# Mutating a minibinder against protein-disulfide isomerase

The surface covered by this binder is a patch of loops and helices on a protein-disulfide isomerase from the FCB group of bacteria, possibly a single domain of the protein. It offers a tryptophan, a run of mostly nonpolar helical residues, and several charged side chains.

Target sequence: MKKWILLIVFLTISISAADDADKGTLTSIGQPVPEFSVVCIDDEECNIKQLRGKVVLINFFATWCAPCMAEMPELEKRIWRRYKNEDFVVISIGREHTTKQLKKFNKKKKFSFPIAADPDRKIYSLFAGQYIPRNYLIDKHGRIIYQSIGFDQDEFGVLIKTIENELK

Starting binder, 85 residues: QLPPLTPEEEEAFHDLHVLIERLKAGDDDAIDEIRAIIRALRARLGDPEQRERNRKSYEDMNRSLDWLLRQLRRKGVPPDEDLLQ

Predicted complex (target, then binder):
Amino acid sequence: MKKWILLIVFLTISISAADDADKGTLTSIGQPVPEFSVVCIDDEECNIKQLRGKVVLINFFATWCAPCMAEMPELEKRIWRRYKNEDFVVISIGREHTTKQLKKFNKKKKFSFPIAADPDRKIYSLFAGQYIPRNYLIDKHGRIIYQSIGFDQDEFGVLIKTIENELK
Amino acid sequence: QLPPLTPEEEEAFHDLHVLIERLKAGDDDAIDEIRAIIRALRARLGDPEQRERNRKSYEDMNRSLDWLLRQLRRKGVPPDEDLLQ
């Protein structure tokens, strides 16, 4: 066995880290969603435990994250506007951003789904150690039924189908 | 954790989602503005003390940089032009 070659391949894989995304994930499909409270930029407080009976999409992003910025218009148009009047909620959480920064961010575009701040990374760190965007779909009983890393149109379509199935 | 964004970085990133939508819609005037964001990301990534203190967050920021570079390559923009300045 060429241990030196394996170390080189391992180091290059670690540098390009994107292909090994699940190593940063701390959650498993079927587990109870980690408990947290968050304050949205409209100053409403939400505790995740209070959302039982609703399907919840938790989205983690940052304003400097280009694939996150490509995803958010799709989330607005293809998910939030379609399902906001059902037993469904979106919470988009700005990792390492303050409420003030996220208010400024949303002033121009005015995304209509809930946006909340995670300035110290405490909420994100319950779910993962690295990589955004991340999506977590929570069923009406508070269990994780879908999780993803990155933004891909085919995977986003799978997310939409999963939401539809849970809302029936 | 990444250090807090400077006011200059906040301004550069403020409209990133709009610029991406403009590029996807064929608005090539967004390319120069996206280049400015690429330069801002590279400036943060080029600080060795920041990289060491914030390794995991820097990996995430590097993924964002790589994603932007891929979008510009799809438009025929040379990948290294922004680095020569």
């Amino acid at each position: 066995m060429k241990k030196w070659i394996l170390l080189i391949v391992f180091l290059t894989i670690s540098i390009s880290a994107a292909d090994d995304a699940d190593k940063g994930t701390l959650t498993s499909i079927g587990q109870p969603v980690p408990e947290f409270s968050v304050v949205c930029i409209d100053d409403e407080e939400c505790n995740i435990k209070q959302l039982r009976g609703k399907v919840v999409l938790i989205n983690f992003f940052a304003t400097w994250c280009a694939p996150c910025m490509a995803e958010m218009p799709e989330l607005e148009k293809r998910i939030w506007r379609r399902y906001k009047n059902e037993d469904f909620v979106v919470i988009s959480i700005g990792r390492e951003h303050t409420t003030k920064q996220l208010k400024k961010f949303n002033k121009k575009k005015k995304f209509s789904f809930p946006i909340a701040a995670d300035p110290d990374r405490k909420i994100y760190s319950l779910f993962a150690g690295q990589y955004i965007p991340r999506n977590y779909l929570i069923d009406k009983h508070g269990r994780i039924i879908y999780q993803s890393i990155g933004f891909d149109q085919d995977e986003f379509g799978v997310l939409i189908k999963t939401i539809e199935n849970e809302l029936k | 954790q990444l250090p807090p964004l400077t006011p200059e970085e906040e301004e550069a990133f403020h409209d990133l989602h709009v610029l991406i939508e403009r590029l996807k819609a064929g608005d090539d005037d967004a390319i120069d503005e996206i280049r400015a964001i690429i330069r801002a990301l590279r400036a943060r990534l080029g600080d060795p003390e920041q990289r060491e203190r914030n390794r995991k967050s820097y990996e995430d920021m590097n993924r964002s940089l790589d994603w932007l570079l891929r979008q510009l390559r799809r438009k025929g923009v040379p990948p290294d032009e922004d680095l020569l300045q």

The binder meets this patch with its N-terminal loop and its first and fourth helices. All structures and binding outcomes here come from computation, not measurement. Each variant is compared with the parent sequence, the best design up to that point, and mutations are always in the binder.

## L2→Y

What is the expected binding outcome of L2→Y?

Result: Probably unchanged binding, so the parent stays. Leucine lies against target W64, and its backbone hydrogen-bonds to target E96. Tyrosine rests on target E96 and R121 instead. Elsewhere, hydrogen bonds to target Q130 and Y131 appear while other contacts disappear, so gains and losses may cancel.

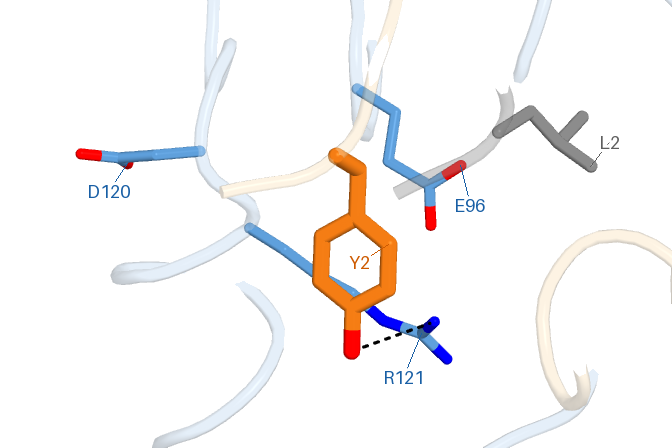
L2→Y near target E96, D120 and R121, with the old binder overlaid on the new pose, the old side chain gray, the new one orange and target residues blue. The close-ups each come from a single predicted structure, whose polar contacts are dashed; the text goes by what most predictions agree on, which may be fewer bonds.

## W67→L

If W67→L were adopted, would it be worth keeping?

Result: No, predicted binding declines sharply. The binder's tryptophan spreads across target A66, P67 and A70, and with leucine no reliable pose emerges. These small nonpolar residues probably need a broad ring to cover them.

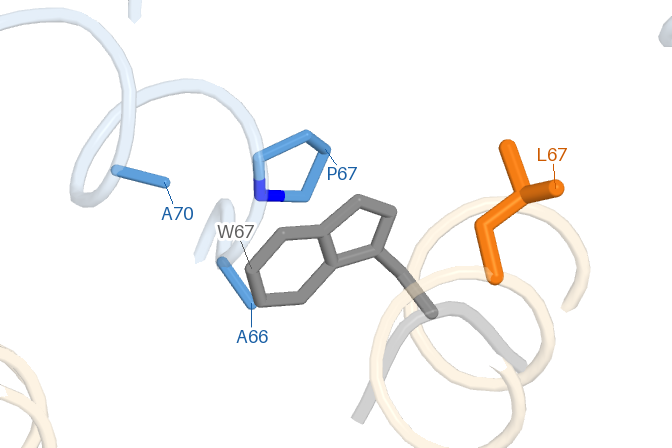
W67→L, overlaid on the earlier pose, with target A66, P67 and A70.

## L5→M

How does the L5→M variant compare with the parent in affinity?

Result: It is predicted to fall short. Leucine only grazes target T63, W64, H97 and Q101, yet the methionine variant cannot be placed with confidence. Such light contacts do not explain the loss.

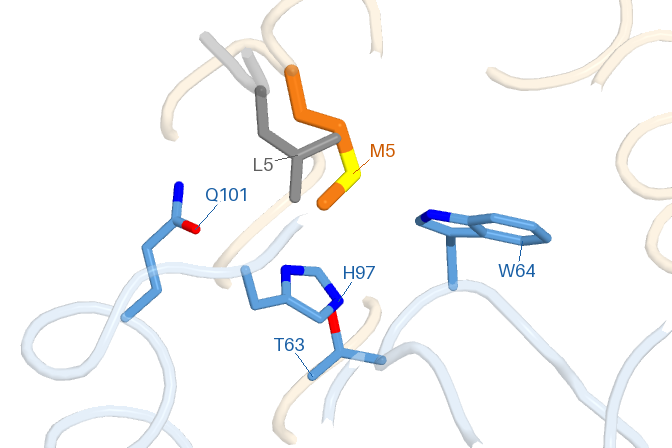
L5→M, overlaid on the earlier pose, with target T63, W64, H97 and Q101.

## R35→F

What happens to binding in the R35→F variant?

Result: It likely goes up, and this variant becomes the parent. Position 35, in the second helix, makes no lasting target contact as either residue. Elsewhere, binder E59 gains a hydrogen bond to target Q130, H17 moves from target K109 to K110, and D15 loses its salt bridge to target K108. Any benefit appears indirect.

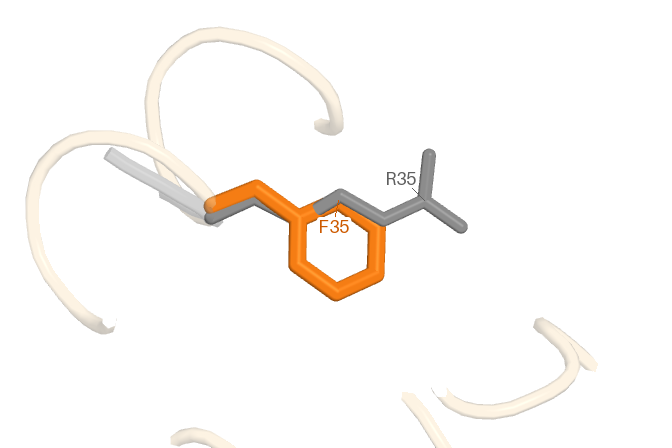
R35→F, with no target residue near enough to draw.

## H17→N

If we introduce H17→N, does binding go down?

Result: Yes, it is predicted to drop. From the first helix, histidine sits against target M69, K110 and F111. Asparagine instead hydrogen-bonds to the backbone of target T63, and the binder shifts, taking H14 off target K104 and F105. One new bond apparently cannot replace the packing of the ring.

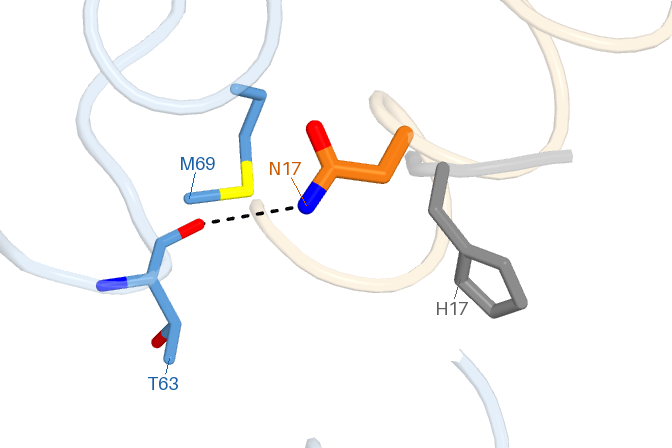
H17→N near target T63 and M69, with the old binder overlaid on the new pose.

## L2→F

What should we expect from L2→F?

Result: Probably diminished binding. Phenylalanine leaves target W64 for E96, D120 and R121, and the binder moves, shedding several first-helix contacts. Tyrosine also leaves W64 without a predicted penalty, so that loss alone is no explanation. A ring without a hydroxyl may suit these charged neighbors less well.

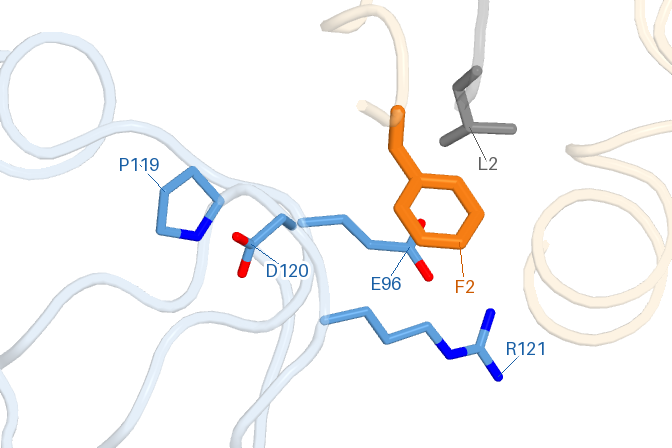
L2→F near target E96, P119, D120 and R121, with the old binder overlaid on the new pose.

## K56→R

Would K56→R be worth keeping?

Result: Yes, predicted binding improves, and the mutation joins the parent. Both residues reach from the fourth helix to rest on target Q130. Arginine also brings its positive charge near target R121, which is ordinarily unfavorable, so the contacts leave the gain unexplained.

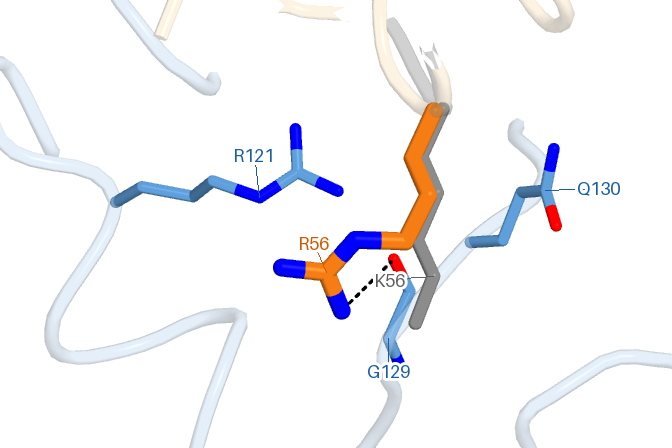
K56→R with target R121, G129 and Q130.

## P4→L

How does P4→L compare with the parent?

Result: Its predicted affinity falls far short. Proline only brushes target Q101, whereas leucine settles on target E96. The pose changes: binder L2 leaves target W64 and E96, and E10 loses its salt bridge to target K104. Removing a rigid proline may let the loop rearrange, at a cost in this sequence.

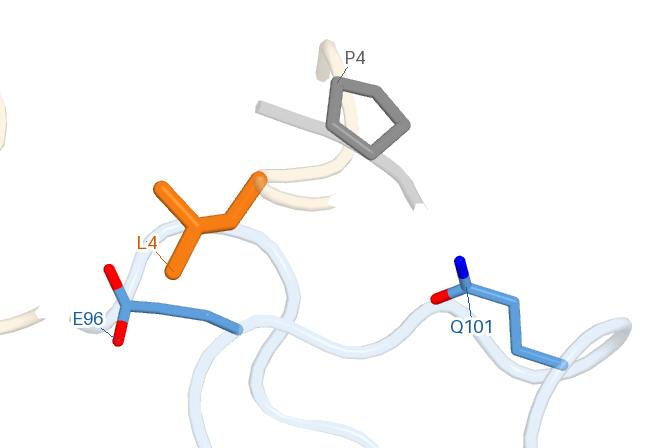
P4→L with target E96 and Q101.

## Q1→A/E10→R/D60→R/R63→F

What happens to binding with Q1→A/E10→R/D60→R/R63→F?

Result: It likely goes down steeply, and no dependable pose remains. In the parent, Q1 touches target E96 and D120, R63 lies on target Y131, and E10 and D60 form salt bridges with target K104 and R95. Reversing both acidic charges could turn attraction into repulsion, though no single mutation can be blamed.

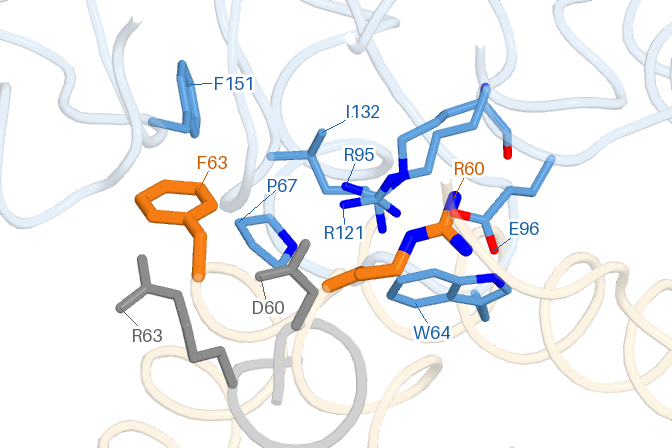
D60→R and R63→F, overlaid on the earlier pose, with target W64, R95, E96 and R121 among the residues drawn.

## P4→L/L19→A/I20→Y/N62→Q

If we introduce P4→L/L19→A/I20→Y/N62→Q, does binding go down?

Result: No, it is predicted to rise, and all four mutations are carried forward. L4 again rests on target E96. Tyrosine gives up the contacts of I20 with target A66, M69 and A70, while positions 19 and 62 stay off the interface. In a shifted pose, binder H17 gains a hydrogen bond to the backbone of target W64 and packs against A66, and R63 hydrogen-bonds to target Y131.

Since P4→L alone is strongly unfavorable in the predictions, its companions seem to matter, but we cannot say which.

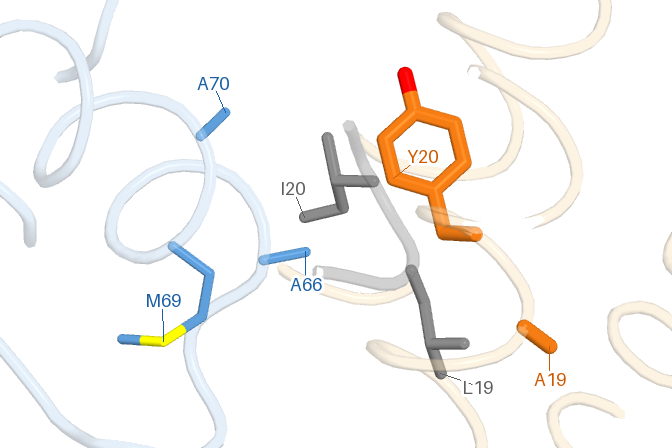
I20→Y and L19→A with target A66, M69 and A70.

## L4→P/H14→Y/L23→A/R56→K

What is the expected outcome of L4→P/H14→Y/L23→A/R56→K?

Result: Probably weaker binding. Proline keeps the contact with target E96, Y14 leans more fully on target K108, and position 23 stays out of contact. Lysine at 56 trades target Q130 for R121. Binder H17, S57 and R63 each lose a hydrogen bond, though S57 gains one to target R95. Those losses may contribute, and the result fits the earlier preference for arginine at 56.

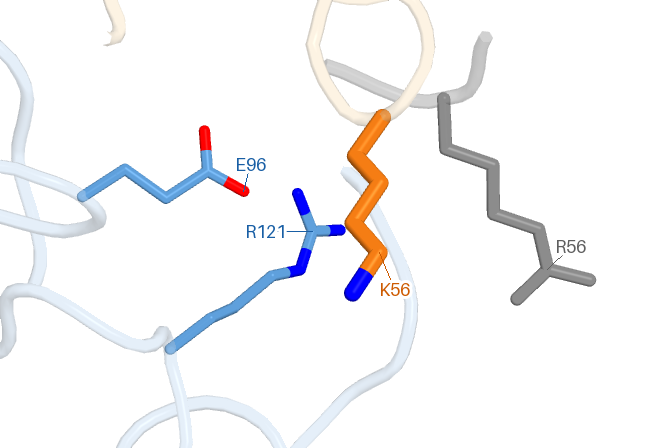
R56→K near target E96 and R121, with the old binder overlaid on the new pose.

## L4→F/E10→S/R56→M/E59→H

Would L4→F/E10→S/R56→M/E59→H be worth adopting?

Result: No, modelled binding declines. F4 scarcely reaches target E96, and S10 loses a faint contact with target Q101. R56 and E59 both hydrogen-bond to target Q130, the former through its backbone, and neither replacement does. Binder R63 also loses its bond to target Y131. Thinning this polar network is a plausible cause.

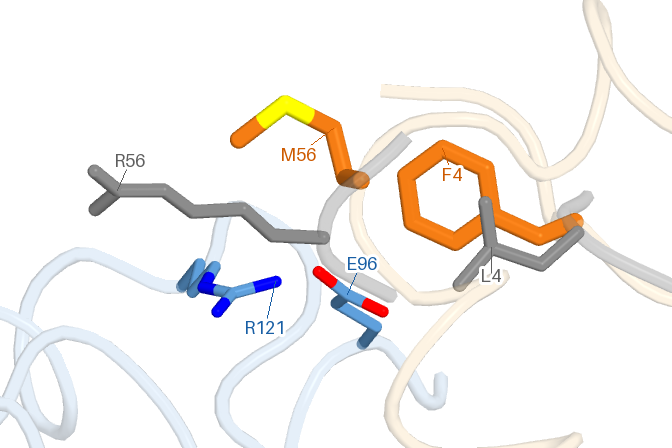
R56→M and L4→F near target E96 and R121, with the old binder overlaid on the new pose.

## L68→W

How does L68→W measure up to the parent?

Result: It falls far below in predicted affinity. Leucine, in the fourth helix, only skims target A66, and with tryptophan the pose becomes uncertain. There may be no room for so large a ring, either against the target or within the binder.

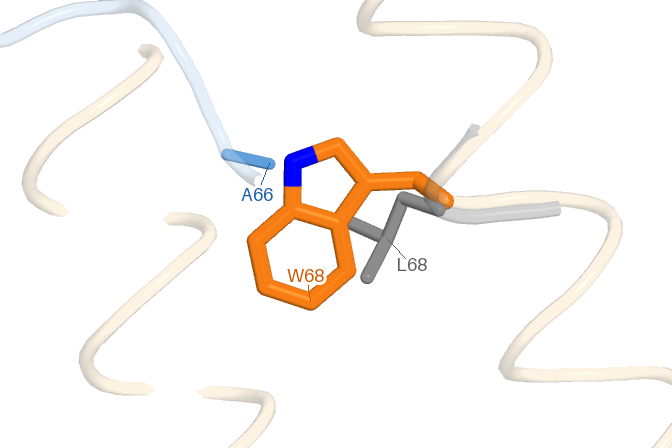
L68→W with target A66.

## L4→K/F13→L/M61→L/S64→Y

What happens to binding with L4→K/F13→L/M61→L/S64→Y?

Result: It likely drops a long way, with no trustworthy pose. In the parent, L4 touches target E96, while F13, M61 and S64 all press against target W64. The serine also hydrogen-bonds to the backbone of target W64 and A66, a close approach that tyrosine probably cannot manage. The individual effects cannot be separated here.

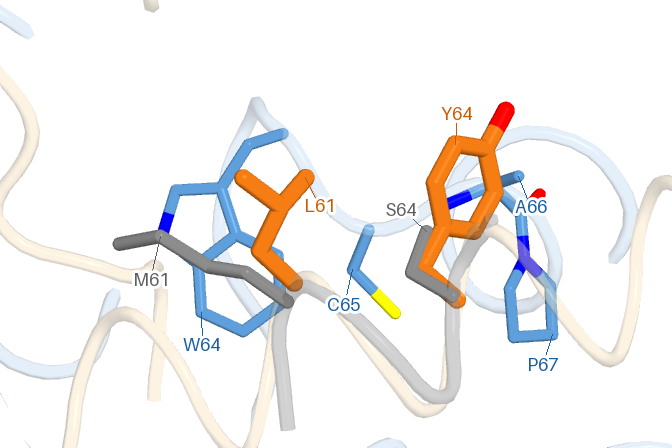
S64→Y and M61→L, overlaid on the earlier pose, with target W64, C65, A66 and P67.

## L5→F/E10→K/R56→Q/E59→L

If we introduce L5→F/E10→K/R56→Q/E59→L, does binding go down?

Result: Yes, it is predicted to drop heavily, and the binder finds no convincing placement. L5 now lies on target W64 in the parent, E10 grazes target Q101, and R56 and E59 hold target Q130. Leucine cannot make the side-chain hydrogen bond of E59, and phenylalanine may crowd W64, but any of the four could contribute.

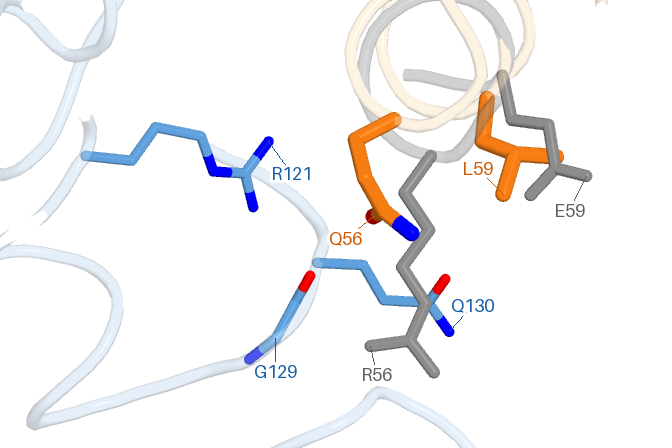
R56→Q and E59→L with target R121, G129 and Q130.

## D60→Y

What is the expected binding outcome of D60→Y?

Result: Probably much weaker binding, with no reliable pose. The aspartate packs against target W64, forms a salt bridge with R95 and hydrogen-bonds to the backbone of Y131. Tyrosine removes the charge and adds bulk, so this site appears to need a compact acid, as the failure of the variant containing D60→R also suggests.

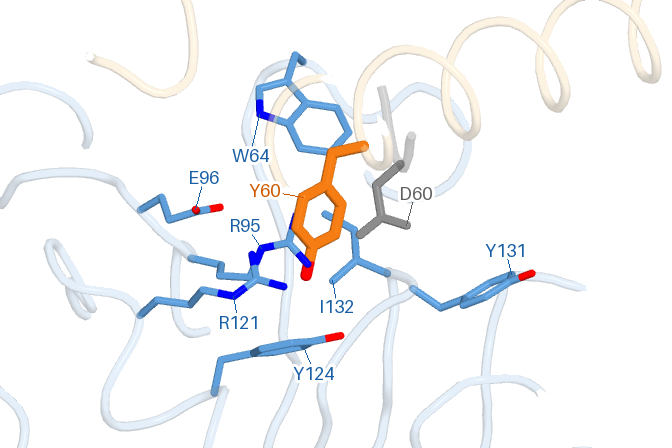
D60→Y, overlaid on the earlier pose, with target W64, R95 and Y131 among the residues drawn.

## F13→L

Would F13→L by itself be worth keeping?

Result: No, predicted binding falls sharply and the pose is left in doubt. Phenylalanine reaches from the first helix to target W64. Leucine is also hydrophobic, but presumably lacks the reach and flat face to pack against that ring. This change could be enough to account for the earlier four-mutation variant that contains it.

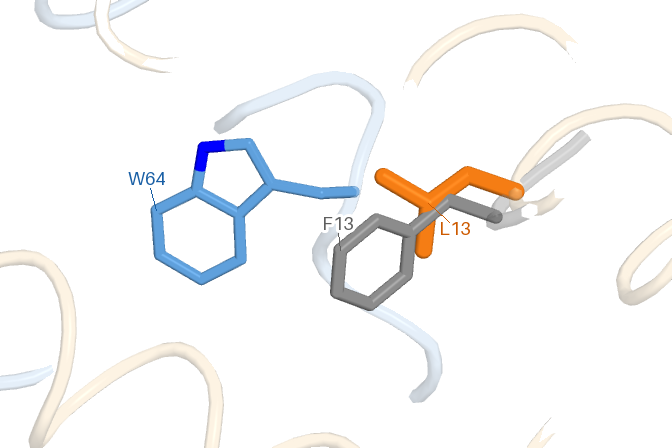
F13→L with target W64.

## S57→D

How does S57→D compare with the parent in affinity?

Result: It is expected to fall short. Serine hydrogen-bonds to both target E96 and R121. Aspartate forms salt bridges with target R95 and R121 but sits close to the like charge of E96, and binder R63 loses its hydrogen bond to target Y131. A neutral hydroxyl seems better suited to a site of mixed charge.

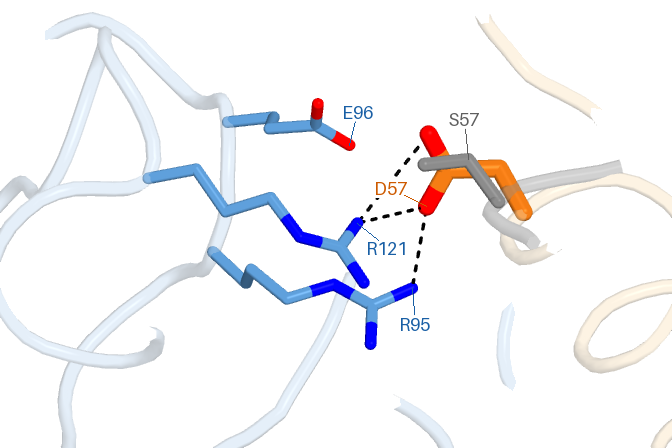
S57→D with target R95, E96 and R121.

## What this target wants

The best design carries P4→L/L19→A/I20→Y/R35→F/K56→R/N62→Q. It has a confidently modelled interface and is predicted to bind far better than the starting sequence.

Final binder: QLPLLTPEEEEAFHDLHVAYERLKAGDDDAIDEIFAIIRALRARLGDPEQRERNRRSYEDMQRSLDWLLRQLRRKGVPPDEDLLQ

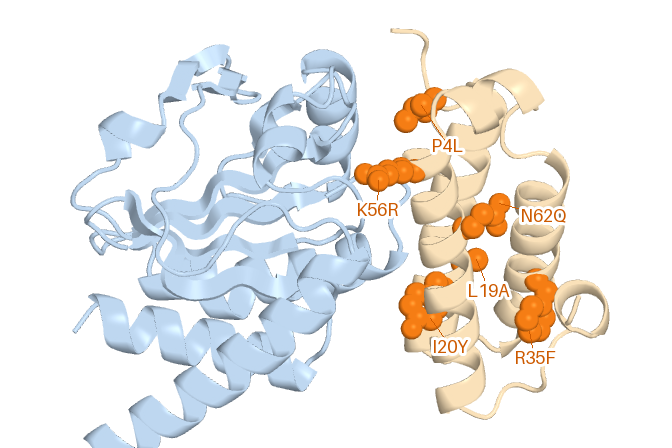
The final complex, with the target pale blue, the binder pale orange and side chains that differ from the start as orange spheres.

The predictions favor a binder that surrounds target W64, using L5, F13, H17, D60, M61 and S64. They favor aromatic rings at 13, against that tryptophan, and at 67, across target A66, P67 and A70. Histidine at 17 supplies both packing and hydrogen bonds to the target backbone. Serine at 64 also bonds to that backbone, though it is never tested alone.

On the polar side, they favor aspartate at 60 facing target R95, a neutral serine at 57 between target E96 and R121, and arginine over lysine at 56. Binder E59 and R63 add hydrogen bonds to target Q130 and Y131, with less direct evidence for their importance.

They disfavor shrinking the rings at 13, 17 or 67, adding bulk at 60 or 68, placing an acid at 57, and using methionine at 5 or phenylalanine at 2. Leucine at 4 is favored only in the company of the mutations it arrives with, so each change has to be judged in the sequence that will carry it.